The target is a heavy-metal-associated domain-containing protein from Bacillota, possibly shown here as just one of its domains.

Target sequence: MSIVSAYFKVENINGKHGTQELKRELDMLQGVTSVSVNDKAENITVDFDTTGVKKEQLKTKIEELGYSITQMRFENQIM

Starting antibody, heavy and light variable chains, each numbered sequentially from its first residue: VH: EVQLLESGGGLVQPGGSLRLSCAASGITLSTPGRTYWVRQAPGKGLEWIGSILGSSGSSTYYADSAKGRFTISRDNSKNTLYLQMNSLRAEDTAVYYCARMNLLFGQISDLWGQGTLVTVSS VL: DIQMTQSPSSLSASVGDRVTITCQASESISTYSLAWYQQKPGKAPKLLIYRASTLQSGVPSRFSGSGSGTDFTLTISSLQPEDFATYYCQQGFGGSGFPYTFGGGTKVEIK

Predicted starting complex, target first:
């Protein structure tokens, strides 16, 4: 199956605890292989296996945690 | 009709335990969004106690005043949220509200129960 | 944690008065996460404003919200008899940010 990298730009990151919460909650989704959160650049990067988790589940989780997604894009990884 | 209904409040001695329930109807608590416990001491303001996510994982979050003493759980088959309170203190005396407050996918939810009174007194 | 300091703690006003209530966050917060609630005695709070300035459905247009950064304001342009209540600001509305914090409240009473 293919590994995909998701790149999200978000608004309204609230403090240091927001970064830890995003990483934890996204890492818990079965199929997610890595999560990187840069609160200053307001970017979230998620690598995931498309057979384990769907793009919409990533988007839903980020929005459930309270962040507004302003841009998103996806890149297939050559593995 | 959409409704949250708290129950389980009452009088308890310091050091005691109590479990509150919040039964939902007309909405499903396991859908994406947060469900909260918020309390209000008599004559005082609102205080967030903790929350639970509706979607996968059902992660719980607690205010410092609740950590280590209170536990939030949900029984999806009963569509009911619980607050287990242990090691109760006089300052835990309050009306406890269950609430669902979300802005998701352009939809607003602002749903509160009527509250249940917990009194911690000798 | 983000503290929300609300002022005044109480005020007295007459029907028709313009009322201004302020809320100050201990650090800069997103306007997206700031909400205002009204609470009448014996009732649960009711959402008035979210995203700092957007009126909830069914809320009269005499209510307005403004502000950014650390300073936020709720204004009632012409106070009505049904507006005598306690008002709370909240940071973290919509699930963004935690812990979720309420201001201490402002009781608006009849003069």
């Amino acid at each position: 199956m293919s590994i995909v990298s998701a790149y999200f730009k978000v608004e309204n990151i609230n403090g240091k605890h927001g970064t830890q919460e995003l990483k934890r909650e996204l890492d818990m989704l079965q199929g997610v292989t890595s999560v990187s959160v840069n609160d200053k650049a307001e970017n979230i990067t998620v690598d995931f296996d498309t057979t384990g988790v769907k793009k919409e589940q990533l988007k839903t989780k980020i929005e459930e945690l309270g962040y507004s997604i302003t841009q998103m894009r996806f890149e297939n990884q050559i593995m | 009709e959409v409704q949250l209904l708290e129950s389980g409040g009452g009088l308890v001695q310091p050091g005691g335990s109590l479990r509150l329930s919040c039964a939902a109807s007309g909405i499903t608590l396991s859908t994406p969004g947060r469900t909260y416990w918020v309390r209000q001491a008599p004559g005082k303001g609102l205080e967030w106690i903790g929350s639970i996510l509706g979607s996968s994982g059902s992660s719980t979050y607690y205010a410092d005043s609740a950590k280590g003493r209170f536990t939030i759980s949900r029984d999806n088959s009963k569509n009911t949220l619980y607050l287990q309170m242990n090691s109760l203190r006089a300052e835990d005396t309050a009306v406890y509200y269950c609430a669902r407050m979300n802005l998701l996918f352009g939809q607003i939810s602002d749903l509160w129960g009527q509250g249940t009174l917990v009194t911690v007194s000798s | 944690d983000i503290q929300m300091t609300q002022s005044p703690s109480s005020l007295s006003a007459s029907v028709g008065d313009r009322v201004t209530i302020t809320c100050q966050a201990s650090e800069s917060i997103s306007t997206y996460s700031l909400a205002w609630y009204q609470q009448k005695p014996g009732k649960a709070p009711k959402l008035l404003i979210y995203r700092a300035s957007t009126l909830q459905s069914g809320v009269p247009s005499r209510f307005s919200g403004s502000g950014s950064g650390t300073d936020f304001t709720l204004t009632i342009s012409s106070l009505q008899p049904e507006d005598f209540a306690t008002y709370y600001c909240q940071q973290g509305f919509g699930g963004s940010g935690f812990p979720y914090t309420f201001g201490g409240g402002t009781k608006v009473e009849i003069k």

Every structure and every binding outcome described here is computed, not measured, and should be read as a model's prediction rather than an experimental finding.

Trial 1 is the heavy-chain substitution G33E, in CDR-H1. It is predicted to weaken binding, and by a large margin, so the parent stays. In the parent, the backbone of Gly33 hydrogen-bonds to the target's Glu64. With glutamate there, the model no longer places the residue reliably. Size is the likely problem: glycine has no side chain, and glutamate brings a long one into a close contact.

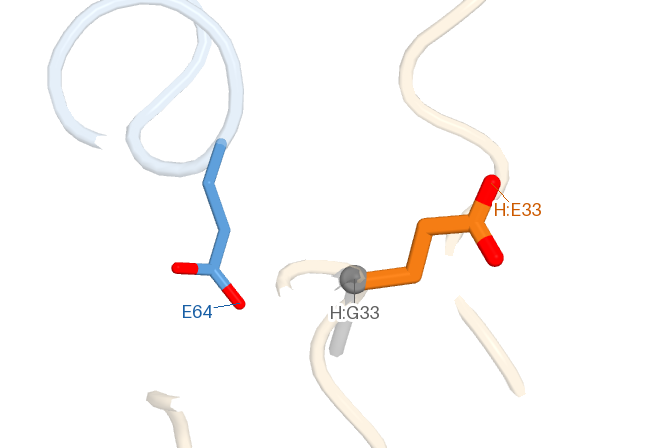
Heavy-chain G33E, laid onto the earlier design's pose, near target Glu64; the old side chain is gray, the new one orange and the target blue. Throughout, dashed lines are the polar contacts of just the one model drawn; only those that persist from model to model count as bonds in the text.

Trial 2 is the light-chain substitution I29L, in CDR-L1. All told, the I29L variant is predicted to bind the target no differently, and the parent stays. Ile29 only grazes the target's Asn14, and Leu29 does the same. Nearby, light-chain Tyr32 gains a hydrogen bond and packing against Glu11, with no predicted benefit. The swap probably matters little because both side chains are nonpolar and similar in size.

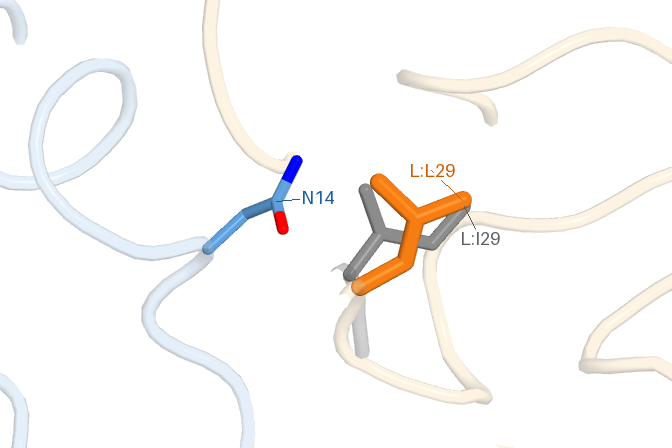
Light-chain I29L, with the old binder laid onto the new pose, near target Asn14.

Trial 3 joins two neighbors in CDR-H1, heavy-chain G33A + R34L. Engagement of the target by this variant is predicted to wane, and the parent stays. Arg34 forms a salt bridge with the target's Glu21, and its side chain also hydrogen-bonds to the backbone of Leu65 and rests against that residue. Leucine has no charge to offer Glu21, which plausibly explains some of the loss. Neither new residue is placed reliably, though, and the trial cannot separate the two substitutions.

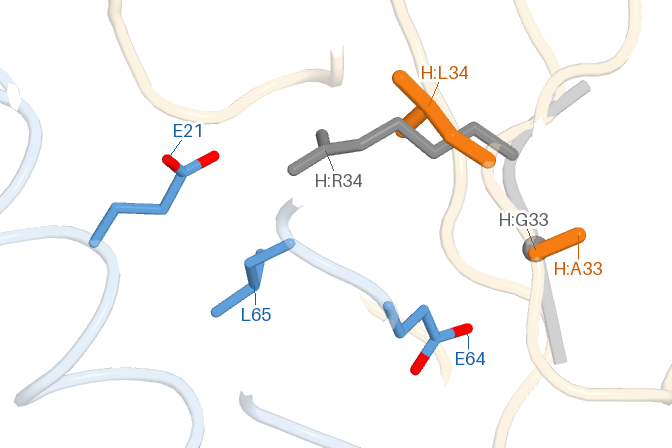
Heavy-chain G33A + R34L near target Glu21, Glu64 and Leu65.

Trial 4 is the light-chain substitution S96L, in CDR-L3. Our model suggests that S96L does not affect recognition of the target, so the parent stays. Ser96 has only faint contact with Asn12, Asn14 and Leu65. Leu96 makes a backbone hydrogen bond to Asn14 and lies against Gly66 and Tyr67, while light-chain Tyr32 gains a hydrogen bond to Glu11. The contacts do not explain why these additions bring no predicted gain.

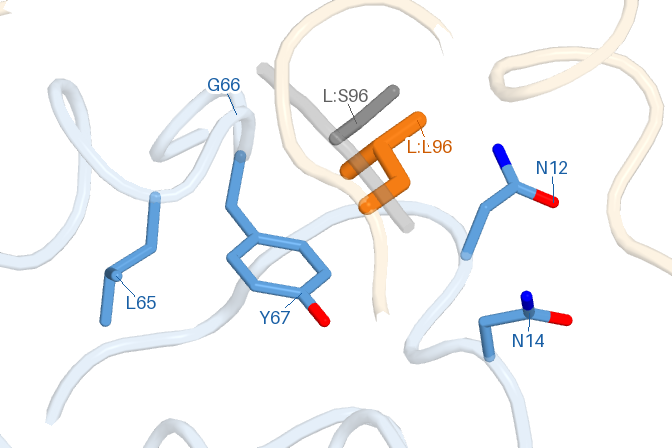
Light-chain S96L near target Asn12, Asn14, Leu65, Gly66 and Tyr67.

Trial 5 pairs heavy-chain S56E + F105T, in CDR-H2 and CDR-H3. The pair is predicted to have no effect on binding, and the parent stays. The backbone of Ser56 hydrogen-bonds to the target's Lys61; Glu56 keeps only slight contact with that lysine, despite its opposite charge. Phe105 lies against Glu63, and Thr105 has no lasting contact. Perhaps these contacts contribute little, or one change offsets the other.

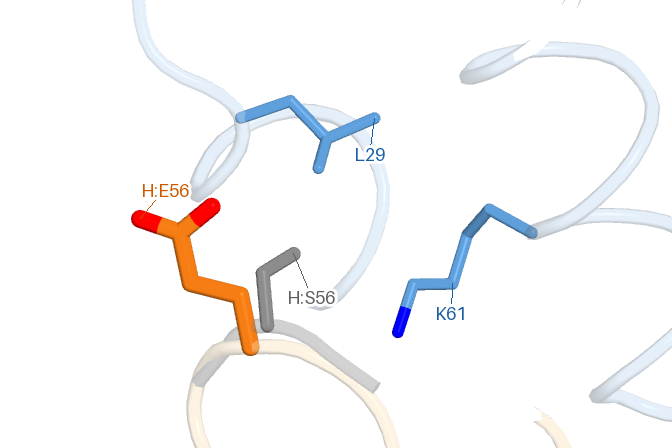
Heavy-chain S56E near target Leu29 and Lys61.

Trial 6 pairs light-chain Y32N + S96G, in CDR-L1 and CDR-L3. All told, this variant is predicted to bind the target more strongly, and it becomes the new parent. Asn32 still packs against the target's Asn12, as Tyr32 does. The backbone of Gly96 hydrogen-bonds to Asn14, and the side chain of light-chain Ser30 now hydrogen-bonds to the backbone of Asn12. Both new residues are smaller, which may ease the fit, but the gain cannot be assigned to either one. The Asn14 bond alone is a poor explanation, since S96L forms it too without a predicted gain.

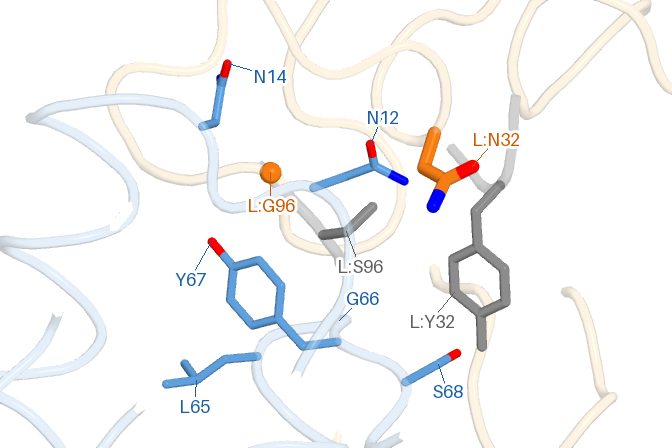
Light-chain Y32N + S96G near target Asn12, Asn14, Leu65, Gly66, Tyr67 and Ser68.

Trial 7 is the light-chain substitution G95P, in CDR-L3. Engagement of the target by the G95P variant is predicted to intensify, and it becomes the new parent. Gly95 has only light contact with Glu21, Leu65, Gly66 and Tyr67. Pro95 settles against Gly66 and Tyr67. The likely advantage is nonpolar surface, which glycine lacks and which suits the aromatic ring of Tyr67.

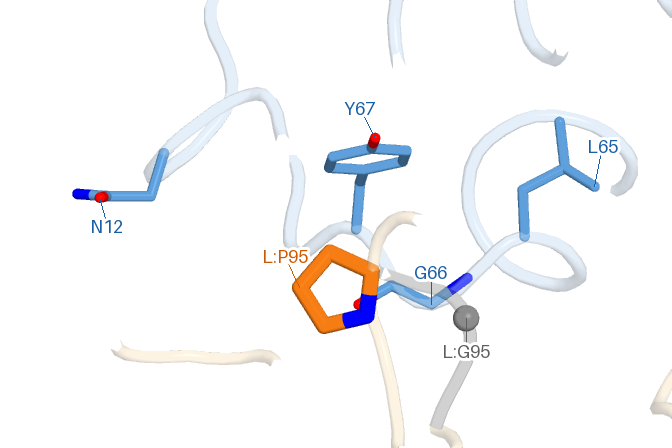
Light-chain G95P near target Asn12, Leu65, Gly66 and Tyr67.

Trial 8 returns to CDR-L1 with light-chain I29S. Our model suggests that I29S hinders recognition of the target, so the parent stays. Ile29's slight contact with Asn14 disappears. Its neighbor Ser30 also loses its hydrogen bond to the backbone of Asn12 and its packing against Asn14. Serine is smaller and more polar than isoleucine, whereas leucine, tried here on an earlier parent, is neither; position 29 may need nonpolar bulk to support the loop.

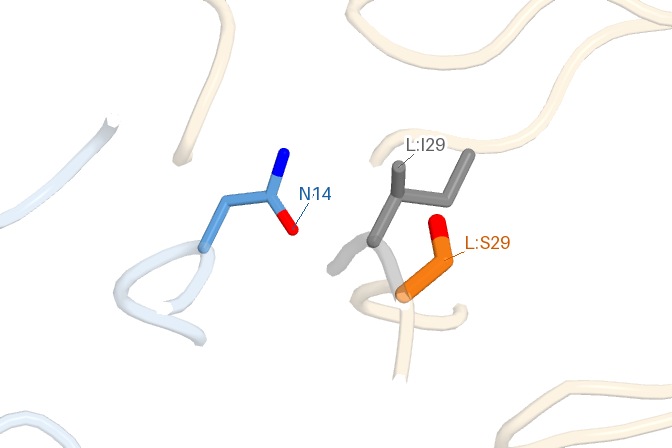
Light-chain I29S near target Asn14.

Trial 9 is the heavy-chain substitution S55T, in CDR-H2. It is predicted to improve binding, and the variant becomes the new parent. Ser55 hydrogen-bonds to the target's Lys61 and Glu64, and its backbone bonds to Glu64 as well. Thr55 keeps all of this and also packs against Glu64. Threonine retains serine's hydroxyl and adds a methyl group, a plausible source of the gain. Elsewhere, the backbone of light-chain Phe98 gains a hydrogen bond to His17.

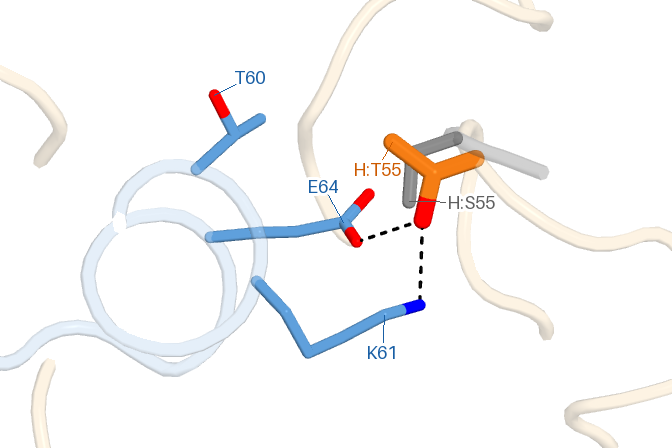
Heavy-chain S55T near target Thr60, Lys61 and Glu64.

Trial 10 pairs heavy-chain G33R + light-chain G97N, in CDR-H1 and CDR-L3. All told, this variant is predicted to bind the target far more weakly, and the parent stays. Both glycines use their backbones: Gly33 hydrogen-bonds to Glu64, and Gly97 to Glu21. Neither replacement is placed reliably. Arginine's charge is opposite to that of Glu64, yet this brings no rescue, which again points to size at position 33, though G97N may share the blame.

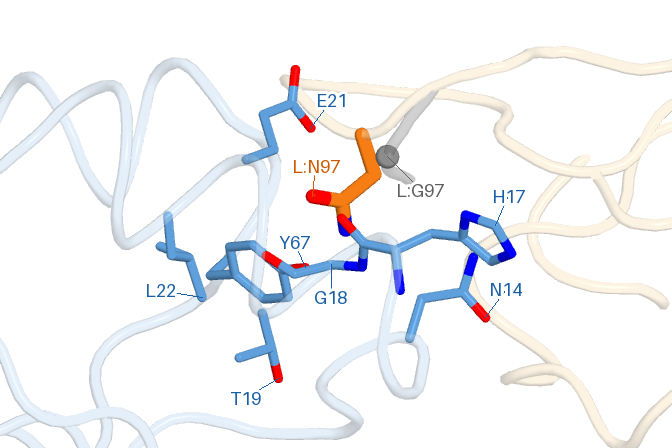
Light-chain G97N, laid onto the earlier design's pose, near target Asn14, His17, Gly18, Glu21 and Tyr67.

Trial 11 pairs light-chain G96Q + P99T, both in CDR-L3. Engagement of the target by this variant is predicted to wane severely, and the parent stays. Gln96 keeps the backbone hydrogen bond to Asn14, and its side chain adds a bond to the backbone of Gly66 and packing against Gly66 and Tyr67. Thr99 loses Pro99's faint contact with His17. Across the interface, heavy-chain Arg34 loses its hydrogen bond and packing at Leu65, and heavy-chain Leu53 also pulls away from Leu65. The bulk of glutamine may cost more than its local contacts return, but P99T could be responsible instead.

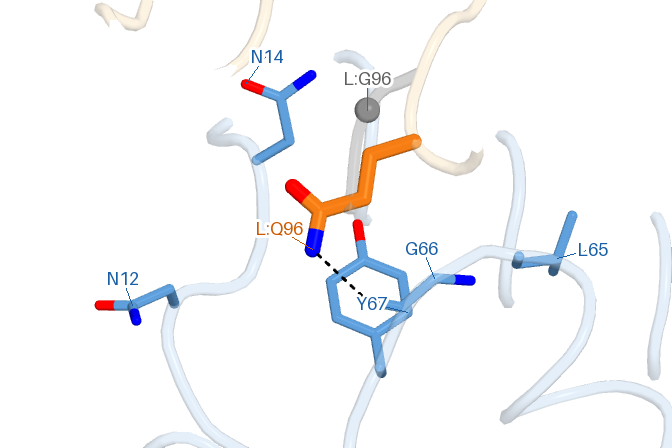
Light-chain G96Q near target Asn12, Asn14, Leu65, Gly66 and Tyr67.

Trial 12 is the heavy-chain substitution T28S, in CDR-H1. Our model suggests that T28S strongly hinders recognition of the target, so the parent stays. Neither Thr28 nor Ser28 has a lasting contact with the target, and the change removes only a methyl group. The contacts give no explanation for so large a predicted loss.

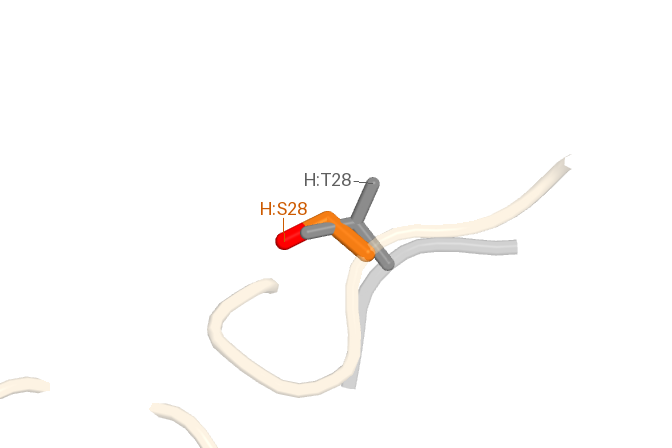
Heavy-chain T28S, with no target residue close enough to be drawn.

Trial 13 pairs heavy-chain P32N + light-chain F98Y, in CDR-H1 and CDR-L3. The pair is predicted to weaken binding by a large margin, and the parent stays. Pro32 packs against the target's Glu64, while the backbone of Phe98 hydrogen-bonds to His17. Neither new residue is placed reliably. Both substitutions add polarity to a nonpolar side chain, which may be the fault, but the trial cannot say which one matters more.

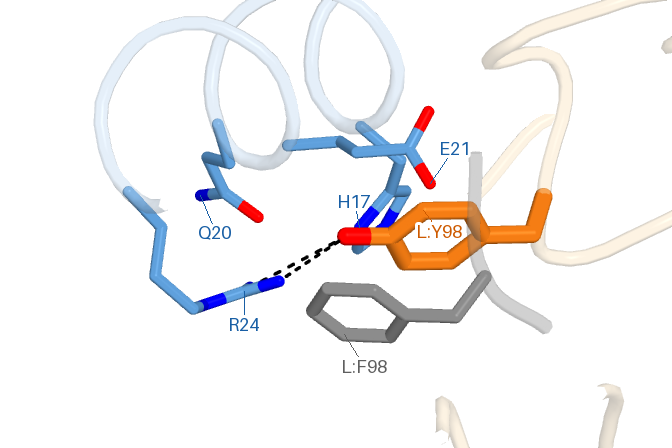
Light-chain F98Y near target His17, Gln20, Glu21 and Arg24.

Trial 14 is the light-chain substitution F98P, in CDR-L3. All told, the F98P variant is predicted to bind the target more strongly, and it becomes the new parent. Pro98 keeps the backbone hydrogen bond to His17 and packs against Glu21. Heavy-chain Tyr61 gains a hydrogen bond to Arg24, while light-chain Gly97 loses its backbone bond to Glu21. Proline stays nonpolar but is smaller than phenylalanine, which may suit this tight spot better.

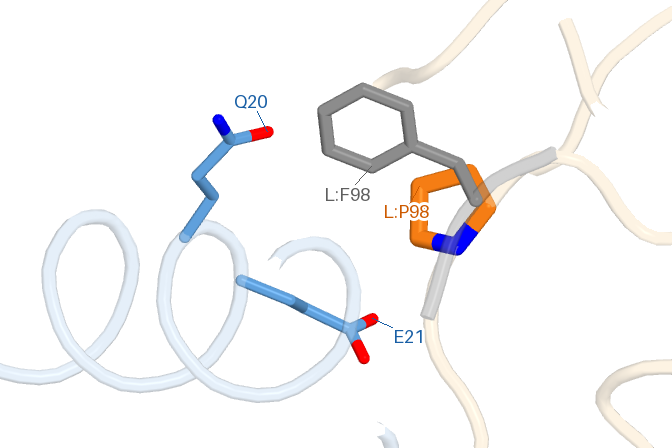
Light-chain F98P near target Gln20 and Glu21.

Trial 15 is the light-chain substitution P95G, in CDR-L3. Engagement of the target by the P95G variant is predicted to wane, and the parent stays. Pro95 packs against Gly66 and Tyr67. Gly95 gives that up for a backbone-to-backbone hydrogen bond with Leu65 and a backbone bond to Tyr67. The lost nonpolar surface probably outweighs the new bonds, in line with the gain predicted for the reverse change.

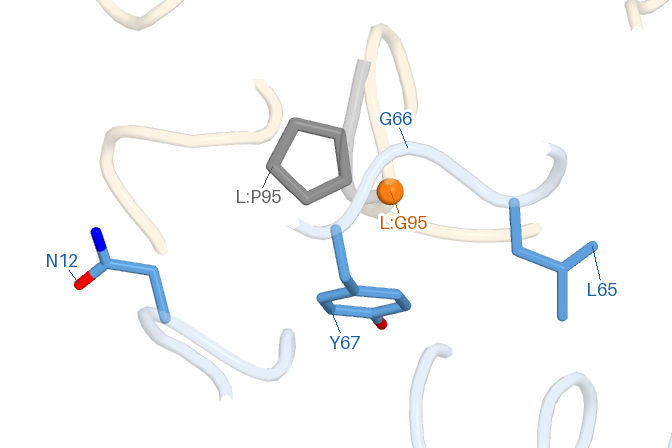
Light-chain P95G near target Asn12, Leu65, Gly66 and Tyr67.

The best design overall is the one from trial 14, carrying heavy-chain S55T and light-chain Y32N, G95P, S96G and F98P. It is predicted to bind far more strongly than the starting antibody.

Final antibody, heavy and light variable chains: VH: EVQLLESGGGLVQPGGSLRLSCAASGITLSTPGRTYWVRQAPGKGLEWIGSILGTSGSSTYYADSAKGRFTISRDNSKNTLYLQMNSLRAEDTAVYYCARMNLLFGQISDLWGQGTLVTVSS VL: DIQMTQSPSSLSASVGDRVTITCQASESISTNSLAWYQQKPGKAPKLLIYRASTLQSGVPSRFSGSGSGTDFTLTISSLQPEDFATYYCQQGFGPGGPPYTFGGGTKVEIK

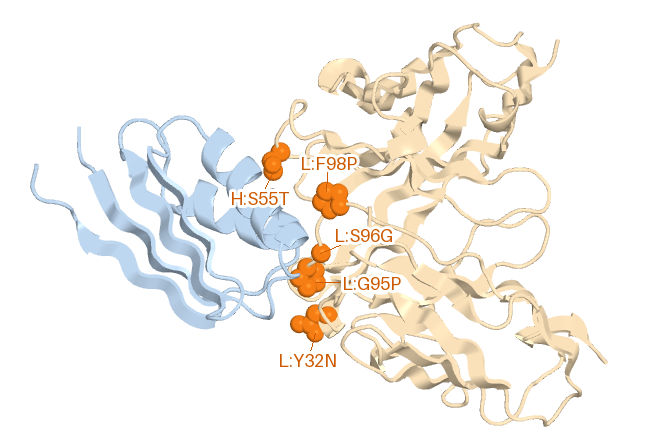
The whole final complex, with the target pale blue, the binder pale orange and the side chains that differ from the start shown as orange spheres.

This target presents a helix surface rich in charge, including Glu21, Glu25, Lys61 and Glu64, beside a loop at Gly66 and Tyr67. On the heavy chain, the predictions favor a positive side chain at position 34 to pair with Glu21, although its only test came together with G33A. They favor glycine at 33: every larger residue tried there goes with a predicted loss, but only glutamate was tested alone. Threonine suits 55, where a hydroxyl and a little nonpolar surface both meet Glu64. Proline looks worth keeping at 32, with the doubt that P32N was tried only alongside F98Y.

On the light chain, the clearest lesson is proline at 95, supported by changes in both directions. Compact, nonpolar proline is also favored at 98, and a nonpolar side chain at 29. Glycine at 96 and asparagine at 32 arrive together, so their separate worth is unknown. What the predictions advise against is bulk at heavy-chain 33, polar replacements at nonpolar contact points, and counting new contacts as proof of gain, since S96L and G96Q + P99T both add contacts without a predicted benefit. Heavy-chain Thr28 is best left alone, for reasons the contacts do not show.